# Side-chain substitutions in a minibinder against a Variovorax WD40-like Beta Propeller Repeat

The target was the WD40-like Beta Propeller Repeat from Variovorax.

Target sequence: MNMMRLEGQNFAELKAPTDAQIRRRVLALQSAGKHSYASLTSEDGSYVQVAGGQATCMVERFDPTTGKRERAFHDKPSPVFPDGTLLVFGAGELTLKSDEWFVADPVVEIFLCFKEHRQYPDTVSWRAAPGF

Starting minibinder sequence: MSRKELIEKALEIASSERSLQKLMNAFLDRVVNYYNGNLSDEIIKEVHEIIEIFKESGGNADFVEEKLKGISPEMLDVLFSFLKDFIKEEQ

A model of the two together, with the target as the first chain:
């Protein structure tokens, strides 16, 4: 039994969210919009979170047992945003590497894998997140 | 608003590195949505060109307008529809 919490900008917390609820919230995110970040948190304090939306998403995860916060990347660097490009969203801004930009559909899959304790997609890798 | 007026307003809004990048993040989102994620190399090239035009402009709307003449009519329609919506949301 997995008690998860889905939180985000300007929407009410959802306890034990369904796959459809997660999909709907992640797909509705927009970097420049009223809904530009969301987090899915497990009872043990581990989480995945997204900032941005649509074609300009950043994903991080946290493991409380190691204290590690990691940022997702993949082999498909942005064709338009070089390393050091800012992601601007409702809670501020983040500096990204070109391979840390995701479209929302892979982000939904990452969140669902986290919820179900499944292995993340093979195309997704993780590196140490910048300190904030 | 005319296309030049949209450019002028967009450049006013995008007067800093942060605000310019916010504009460019949102533009990329619009393009991806318009093409349903099916971005050909030519579409990507035009998006990159538009981003560089705004970055190089130094706030000069005449420069932007002149350089945009090299962009396809369909992408220009996408850009100006986007700018119209983006400017409304910032006001």
């Amino acid at each position: 039994m997995n008690m998860m919490r889905l939180e985000g900008q300007n929407f009410a917390e959802l306890k034990a969210p369904t796959d459809a609820q997660i999909r709907r919230r992640v797909l509705a995110l927009q970097s420049a919009g009223k809904h530009s970040y969301a987090s899915l948190t497990s009872e043990d304090g581990s989480y995945v979170q997204v900032a941005g939306g649509q074609a300009t998403c950043m994903v991080e995860r946290f493991d409380p047992t190691t204290g590690k916060r990691e940022r997702a990347f993949h082999d498909k660097p942005s064709p338009v945003f070089p390393d050091g490009t800012l992601l601007v969203f409702g809670a501020g801004e983040l500096t990204l590497k070109s391979d840390e930009w995701f479209v929302a559909d892979p982000v939904v899959e990452i969140f669902l894998c986290f919820k179900e304790h499944r292995q993340y997609p093979d195309t997704v890798s993780w590196r140490a997140a910048p300190g904030f | 608003m005319s296309r030049k007026e949209l450019i002028e307003k967009a450049l006013e809004i995008a007067s800093s590195e942060r605000s310019l990048q916010k504009l460019m993040n949102a533009f990329l989102d619009r393009v991806v949505n318009y093409y349903n994620g099916n971005l050909s190399d030519e579409i990507i090239k035009e998006v990159h060109e538009i981003i560089e035009i705004f970055k190089e402009s130094g706030g000069n709307a005449d420069f932007v307008e002149e350089k945009l003449k090299g962009i396809s009519p369909e992408m220009l329609d996408v850009l100006f529809s986007f700018l119209k919506d983006f400017i409304k949301e910032e006001q």

All structures and outcomes reported here were predicted by modelling, and none was verified by measurement.

## Contacts with the target's loops

In the first round the binder was modified through Lys22Arg, and its predicted affinity for the target rose. From helix 2, lysine and arginine alike lay against target Ala32 and Val88, so the contacts did not explain the gain, although the broad guanidinium group may have covered this surface better. The variant became the parent, the best design so far and the basis for further substitutions.

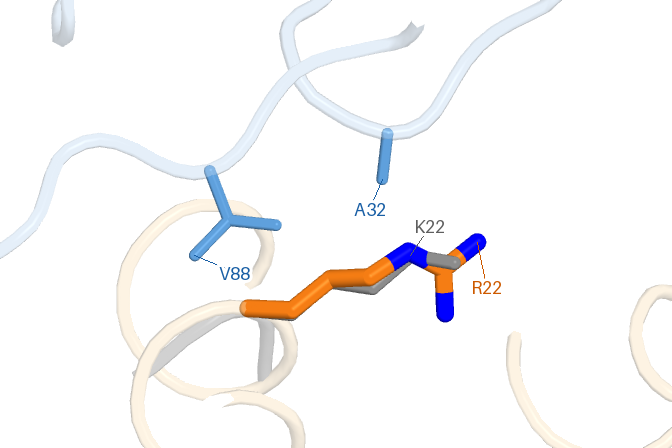
Lys22Arg beside target Ala32 and Val88, with the old side chain in gray, the new one in orange and target residues in blue. Throughout, dashed lines are the polar contacts of just the one model drawn; the text goes by what most predictions agree on, which may be fewer bonds.

Versus that parent, the variant combining Met24Asn and His48Lys was predicted to be much the stronger binder. Position 24, on helix 2, only grazed target Phe81 before and after, while position 48, on helix 3, stayed against target Val80. Elsewhere, binder Gln21 and Asn25 gained hydrogen bonds to the backbone of target Leu86, Gln21 reached target Val88, and binder Ile51 drew back from Val80. Helix 2 may have settled better along the target strand, but neither substitution could be credited alone. Both were carried forward.

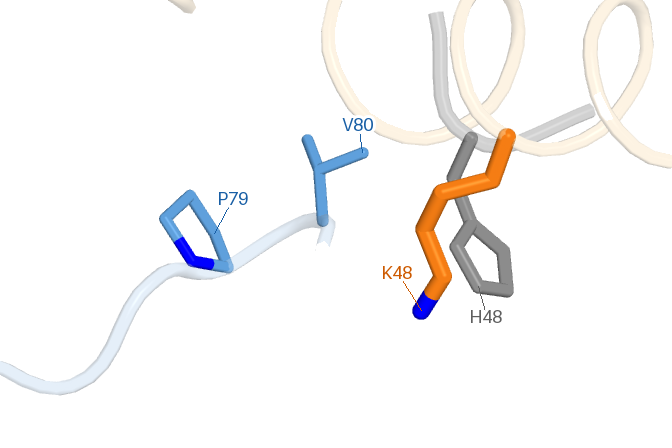
His48Lys with target Pro79 and Val80.

The next round tested Asp29Asn on helix 2, and the prediction was a large impairment. Aspartate had hydrogen-bonded to the backbone of target Ala55 and Thr56 and to the Thr56 side chain. Asparagine lost the bond to the Thr56 backbone, and contacts of binder Gln21 with target Val88 and binder Leu28 with target Val80 also lapsed. A carboxylate accepts hydrogen bonds on both oxygens, which probably suited this loop better than an amide did. Asp29 was retained.

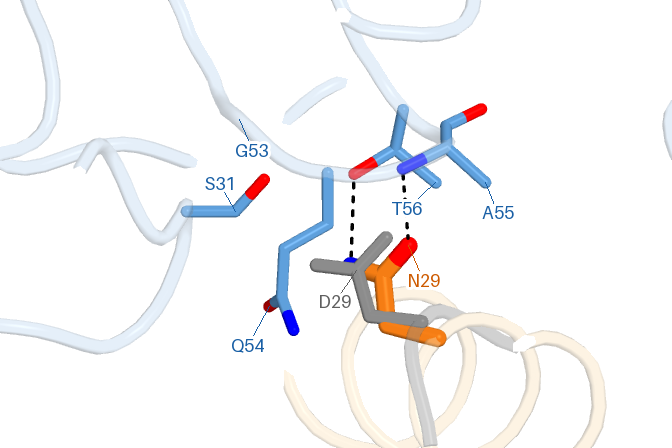
Asp29Asn among target Ser31, Gly53, Gln54, Ala55 and Thr56.

Next to the parent, a helix 3 variant with Lys48Val and Ile51Trp was computed to bind far worse. Valine still met target Val80, but tryptophan found no stable contact where isoleucine had brushed target Val80 and Phe81. Binder Asn25 came against target Thr56 and lost its hydrogen bonds to the backbone of target Leu86 and Val88. The bulky indole may have disturbed the seating of the helices, though its effect was not isolated. Neither substitution was kept.

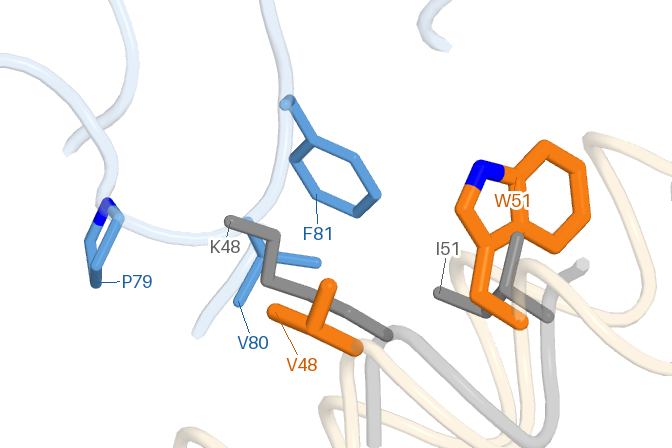
Lys48Val and Ile51Trp near target Pro79, Val80 and Phe81.

Arg22Pro and Lys48Phe were then introduced together, and modelled affinity fell steeply. In the parent, Arg22 lay against target Ala32 and Val88 and by now also hydrogen-bonded to the Ala32 backbone, while Lys48 rested on target Val80. The variant could not be placed reliably on the target, leaving its contacts unknown. Proline lacks the amide hydrogen needed within a helix and may have distorted helix 2. The parent stood.

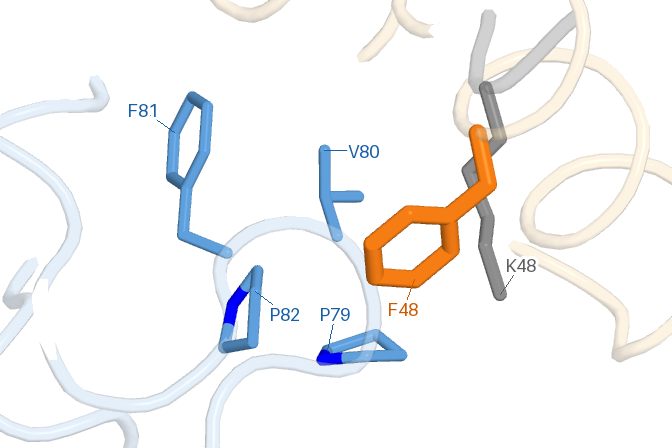
Lys48Phe with target Pro79, Val80, Phe81 and Pro82.

## Helix 2 along the target strand

Compared with the parent, the Gln21Ala variant was expected to be the stronger binder. Glutamine had touched target Leu86 and Val88 and hydrogen-bonded to the Leu86 backbone, whereas alanine kept only the packing against Leu86. Lost contacts could not by themselves explain a gain. Alanine favors helices and is cheaper to immobilize and desolvate, which may have outweighed the hydrogen bond. This variant became the parent.

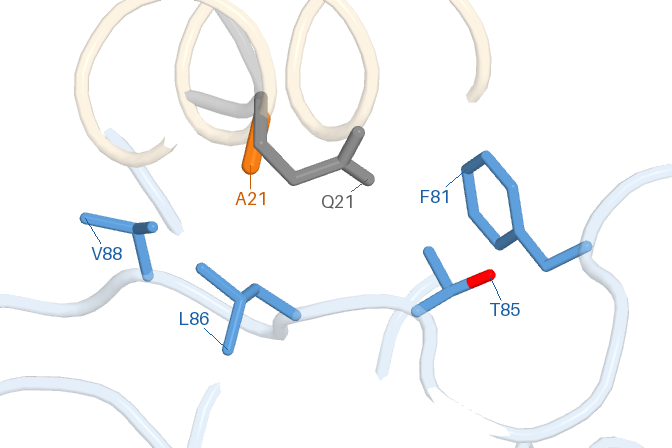
Gln21Ala beside target Phe81, Thr85, Leu86 and Val88.

For Arg22Ser with Lys48Phe, the predicted result was an impairment. Serine still touched target Val88 but lost both the packing and the backbone hydrogen bond at target Ala32. Phenylalanine took over the contact with target Val80, which binder Leu28 and Ile51 now met as well. The shorter reach at position 22 was a plausible cause, though the pairing left this open, and the variant was set aside.

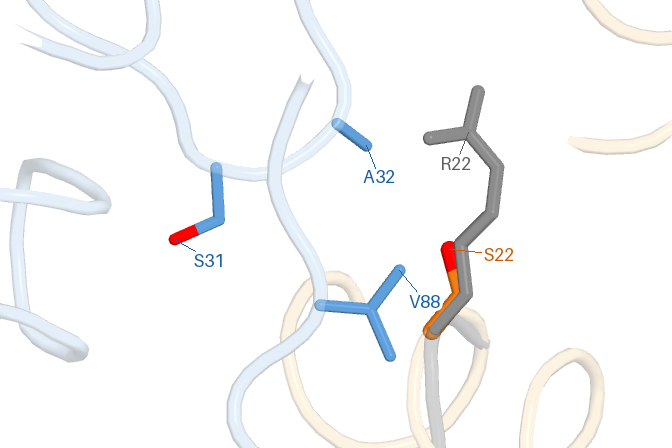
Arg22Ser with target Ser31, Ala32 and Val88.

Relative to the parent, the variant bearing Asn24Leu and Asn25Gln bound far worse in the model. Position 24 remained at the fringe of target Phe81. Asn25 had rested on target Leu87 and hydrogen-bonded to the backbone on either side, at Leu86 and Val88. Glutamine gave up the Leu86 bond, while gaining one to target Ser31 and packing against target Thr56 and Val88. These additions evidently did not compensate, and both substitutions were dropped.

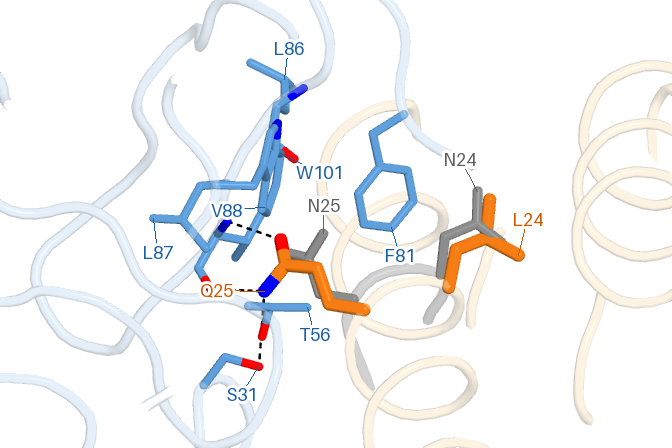
Asn25Gln and Asn24Leu among target Ser31, Thr56, Phe81, Leu86, Leu87 and Val88.

When the binder was modified through Asn25Gln alone, its predicted affinity fell. Glutamine again exchanged the backbone bond at target Leu86 for a bond to target Ser31, and binder Leu28 and Asp29 ceased to pack against target Thr56. An extra methylene probably carried the amide beyond the position from which it could bridge the strand. The milder loss suggested that Asn24Leu had added to the harm in the preceding round. Asn25 stayed.

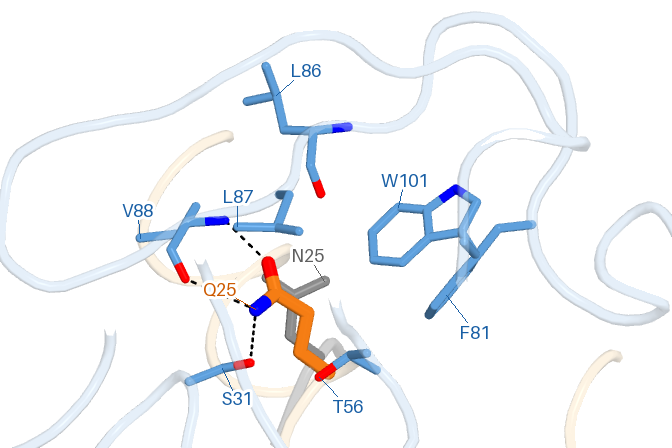
Asn25Gln with target Ser31, Thr56, Phe81, Leu86, Leu87, Val88 and Trp101.

Versus the parent, the variant pairing Arg22Lys with Asn25Gln was predicted to be the weaker binder. Lysine stayed against target Ala32 and Val88 without arginine's backbone hydrogen bond, and glutamine once more bonded to target Ser31 in place of Leu86. The loss resembled that from Asn25Gln alone, so position 25 probably accounted for most of it. The parent was unchanged.

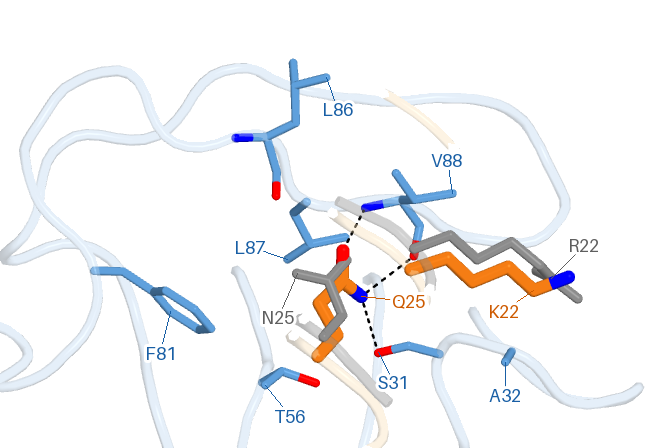
Asn25Gln and Arg22Lys near target Ser31, Ala32, Thr56, Leu86, Leu87 and Val88.

Ala21Gly came next and was, by prediction, a wash. Removing the methyl group ended the packing against target Leu86 and left only a glancing approach to target Val88. That packing therefore seemed to matter little. Because glycine is a poor helix former, the result also hinted that the earlier gain here owed more to removing glutamine than to stabilizing the helix. Ala21 was retained.

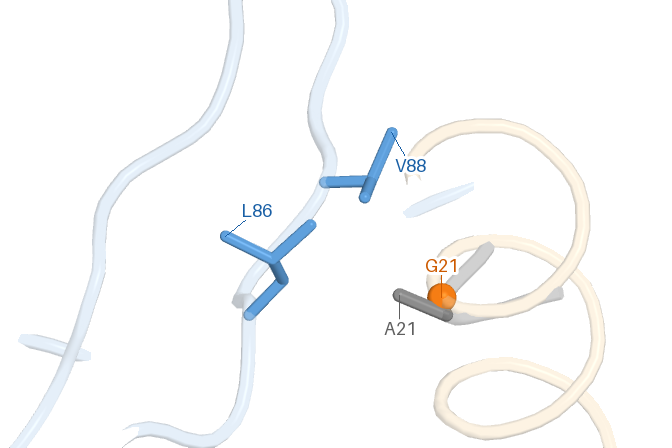
Ala21Gly beside target Leu86 and Val88.

## The rim of the site and the target's Pro79–Phe81 loop

Next to the parent, a helix 2 variant with Arg18Phe and Arg22Asp was computed to bind far worse. Phenylalanine preserved the packing against target Val88 and Glu93 but could not replace the salt bridge to Glu93. Aspartate touched Val88 but lost all hold on target Ala32, whose backbone carbonyl would suit a donor better than a carboxylate. Either loss, or the more negative charge near Glu93, could have been responsible. Both arginines were kept.

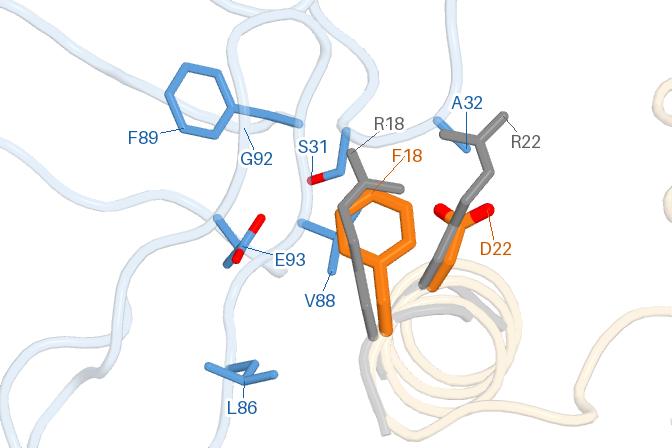
Arg18Phe and Arg22Asp among target Ala32, Val88, Phe89, Gly92 and Glu93.

Ala26Ser on helix 2 and Ile51Gly on helix 3 were made together, and expected affinity fell. Position 26 only skimmed target Ala32 with either side chain, and glycine lost isoleucine's faint contact with target Val80 and Phe81. Such small differences did not explain the decline. Both substitutions lower helix propensity, and glycine may have left a gap in the binder's own packing. Neither was adopted.

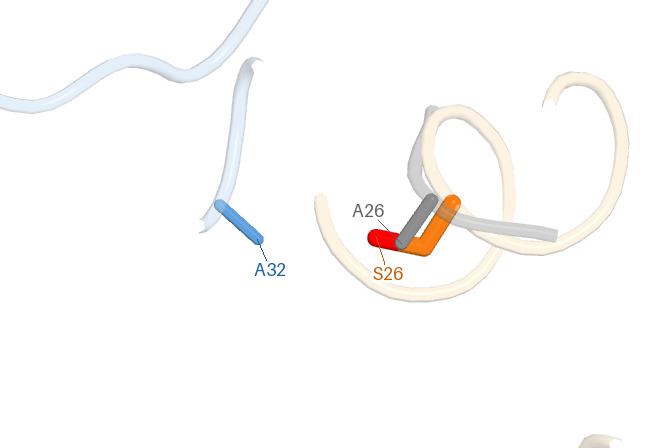
Ala26Ser beside target Ala32.

Against the parent, the variant with Glu17Met and Arg22Lys was predicted to be about an equally good binder. Early in helix 2, methionine only brushed target Leu86, on which glutamate had rested. Lysine again kept the packing against target Ala32 and Val88 but lacked the backbone hydrogen bond. Arginine's advantage in the first round may have depended on its surroundings, or methionine may have offset its removal. The parent was kept.

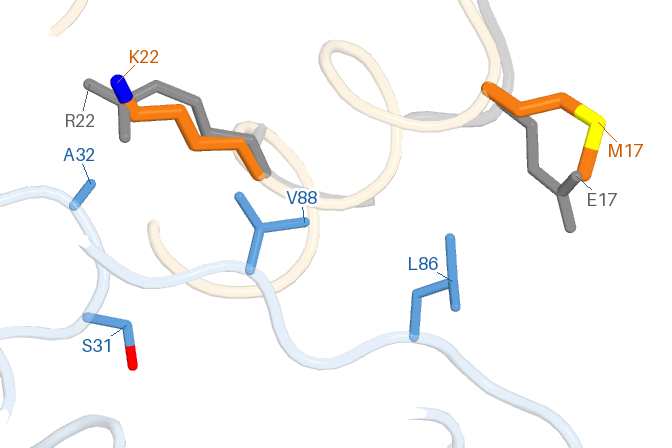
Arg22Lys and Glu17Met with target Ser31, Ala32, Leu86 and Val88.

For Lys48Ile, the computed result was no appreciable change. Isoleucine lay against target Val80 from helix 3, as lysine had. This suggested that lysine served mainly through its aliphatic stem and that its charge was dispensable. Lys48 remained in the parent.

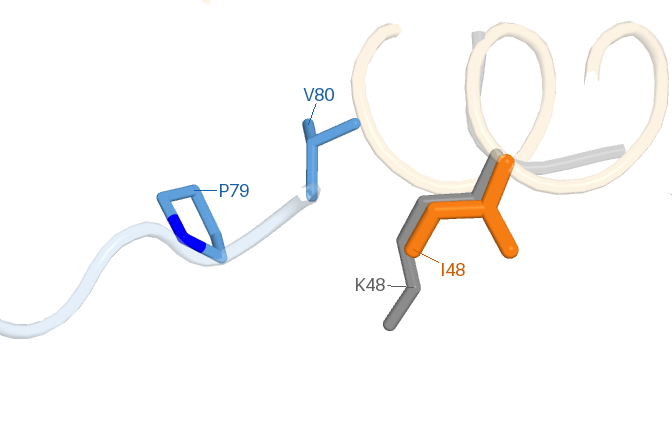
Lys48Ile beside target Pro79 and Val80.

Compared with the parent, the Leu28Lys variant was predicted to bind far worse. Leucine had extended from helix 2 to target Thr56 and Phe81, whereas with lysine no dependable arrangement of the complex emerged. Placing a charge against this largely nonpolar patch was the likely cost, and the substitution was rejected.

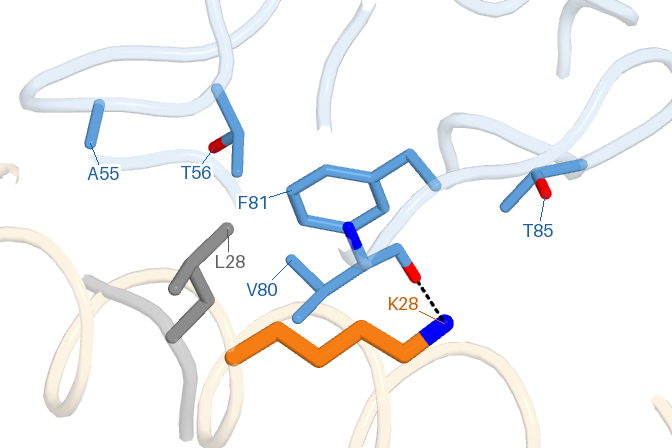
Leu28Lys with target Ala55, Thr56, Val80, Phe81 and Thr85.

## The interface as a whole

The best design overall was the parent established in the sixth round, carrying Gln21Ala, Lys22Arg, Met24Asn and His48Lys. It was predicted to bind far better than the starting design, and its interface was modelled with confidence.

Final sequence: MSRKELIEKALEIASSERSLARLNNAFLDRVVNYYNGNLSDEIIKEVKEIIEIFKESGGNADFVEEKLKGISPEMLDVLFSFLKDFIKEEQ

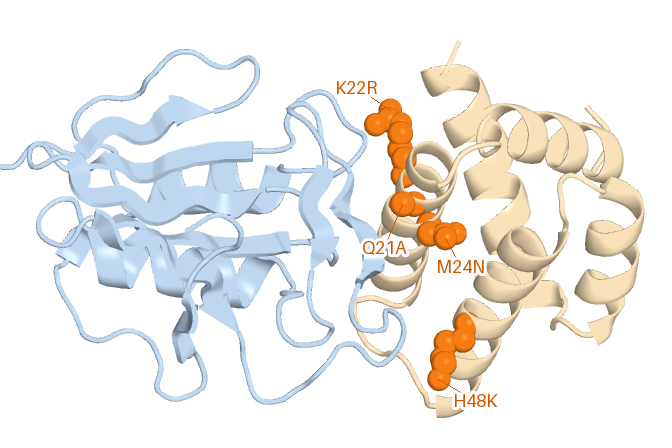
The whole final complex, with the target in pale blue, the binder in pale orange and side chains differing from the start as orange spheres.

The predictions favored a binder whose helix 2 offered short polar side chains to the target's backbone, with a hydrophobic residue between them. Asn25 bridged target Leu86 and Val88, Asp29 engaged the target loop at Ala55 and Thr56, and Leu28 covered target Thr56 and Phe81. Each fared worse when replaced alone, even by a close relative at positions 25 and 29.

Around this center, the predictions favored a small residue at binder position 21 and a long, basic one at 22, preferably arginine, to reach target Ala32. Support for Arg18 opposite target Glu93, and for Asn24 and Ile51, came only from paired substitutions. On helix 3, Ile44 met target Pro79, while Val47 and position 48 met target Val80, with lysine and isoleucine serving about equally at 48. The predictions argued against lengthening Asn25, neutralizing Asp29 or placing lysine at position 28, and, with less certain attribution, against proline, serine or aspartate at 22, leucine at 24, and tryptophan or glycine at 51.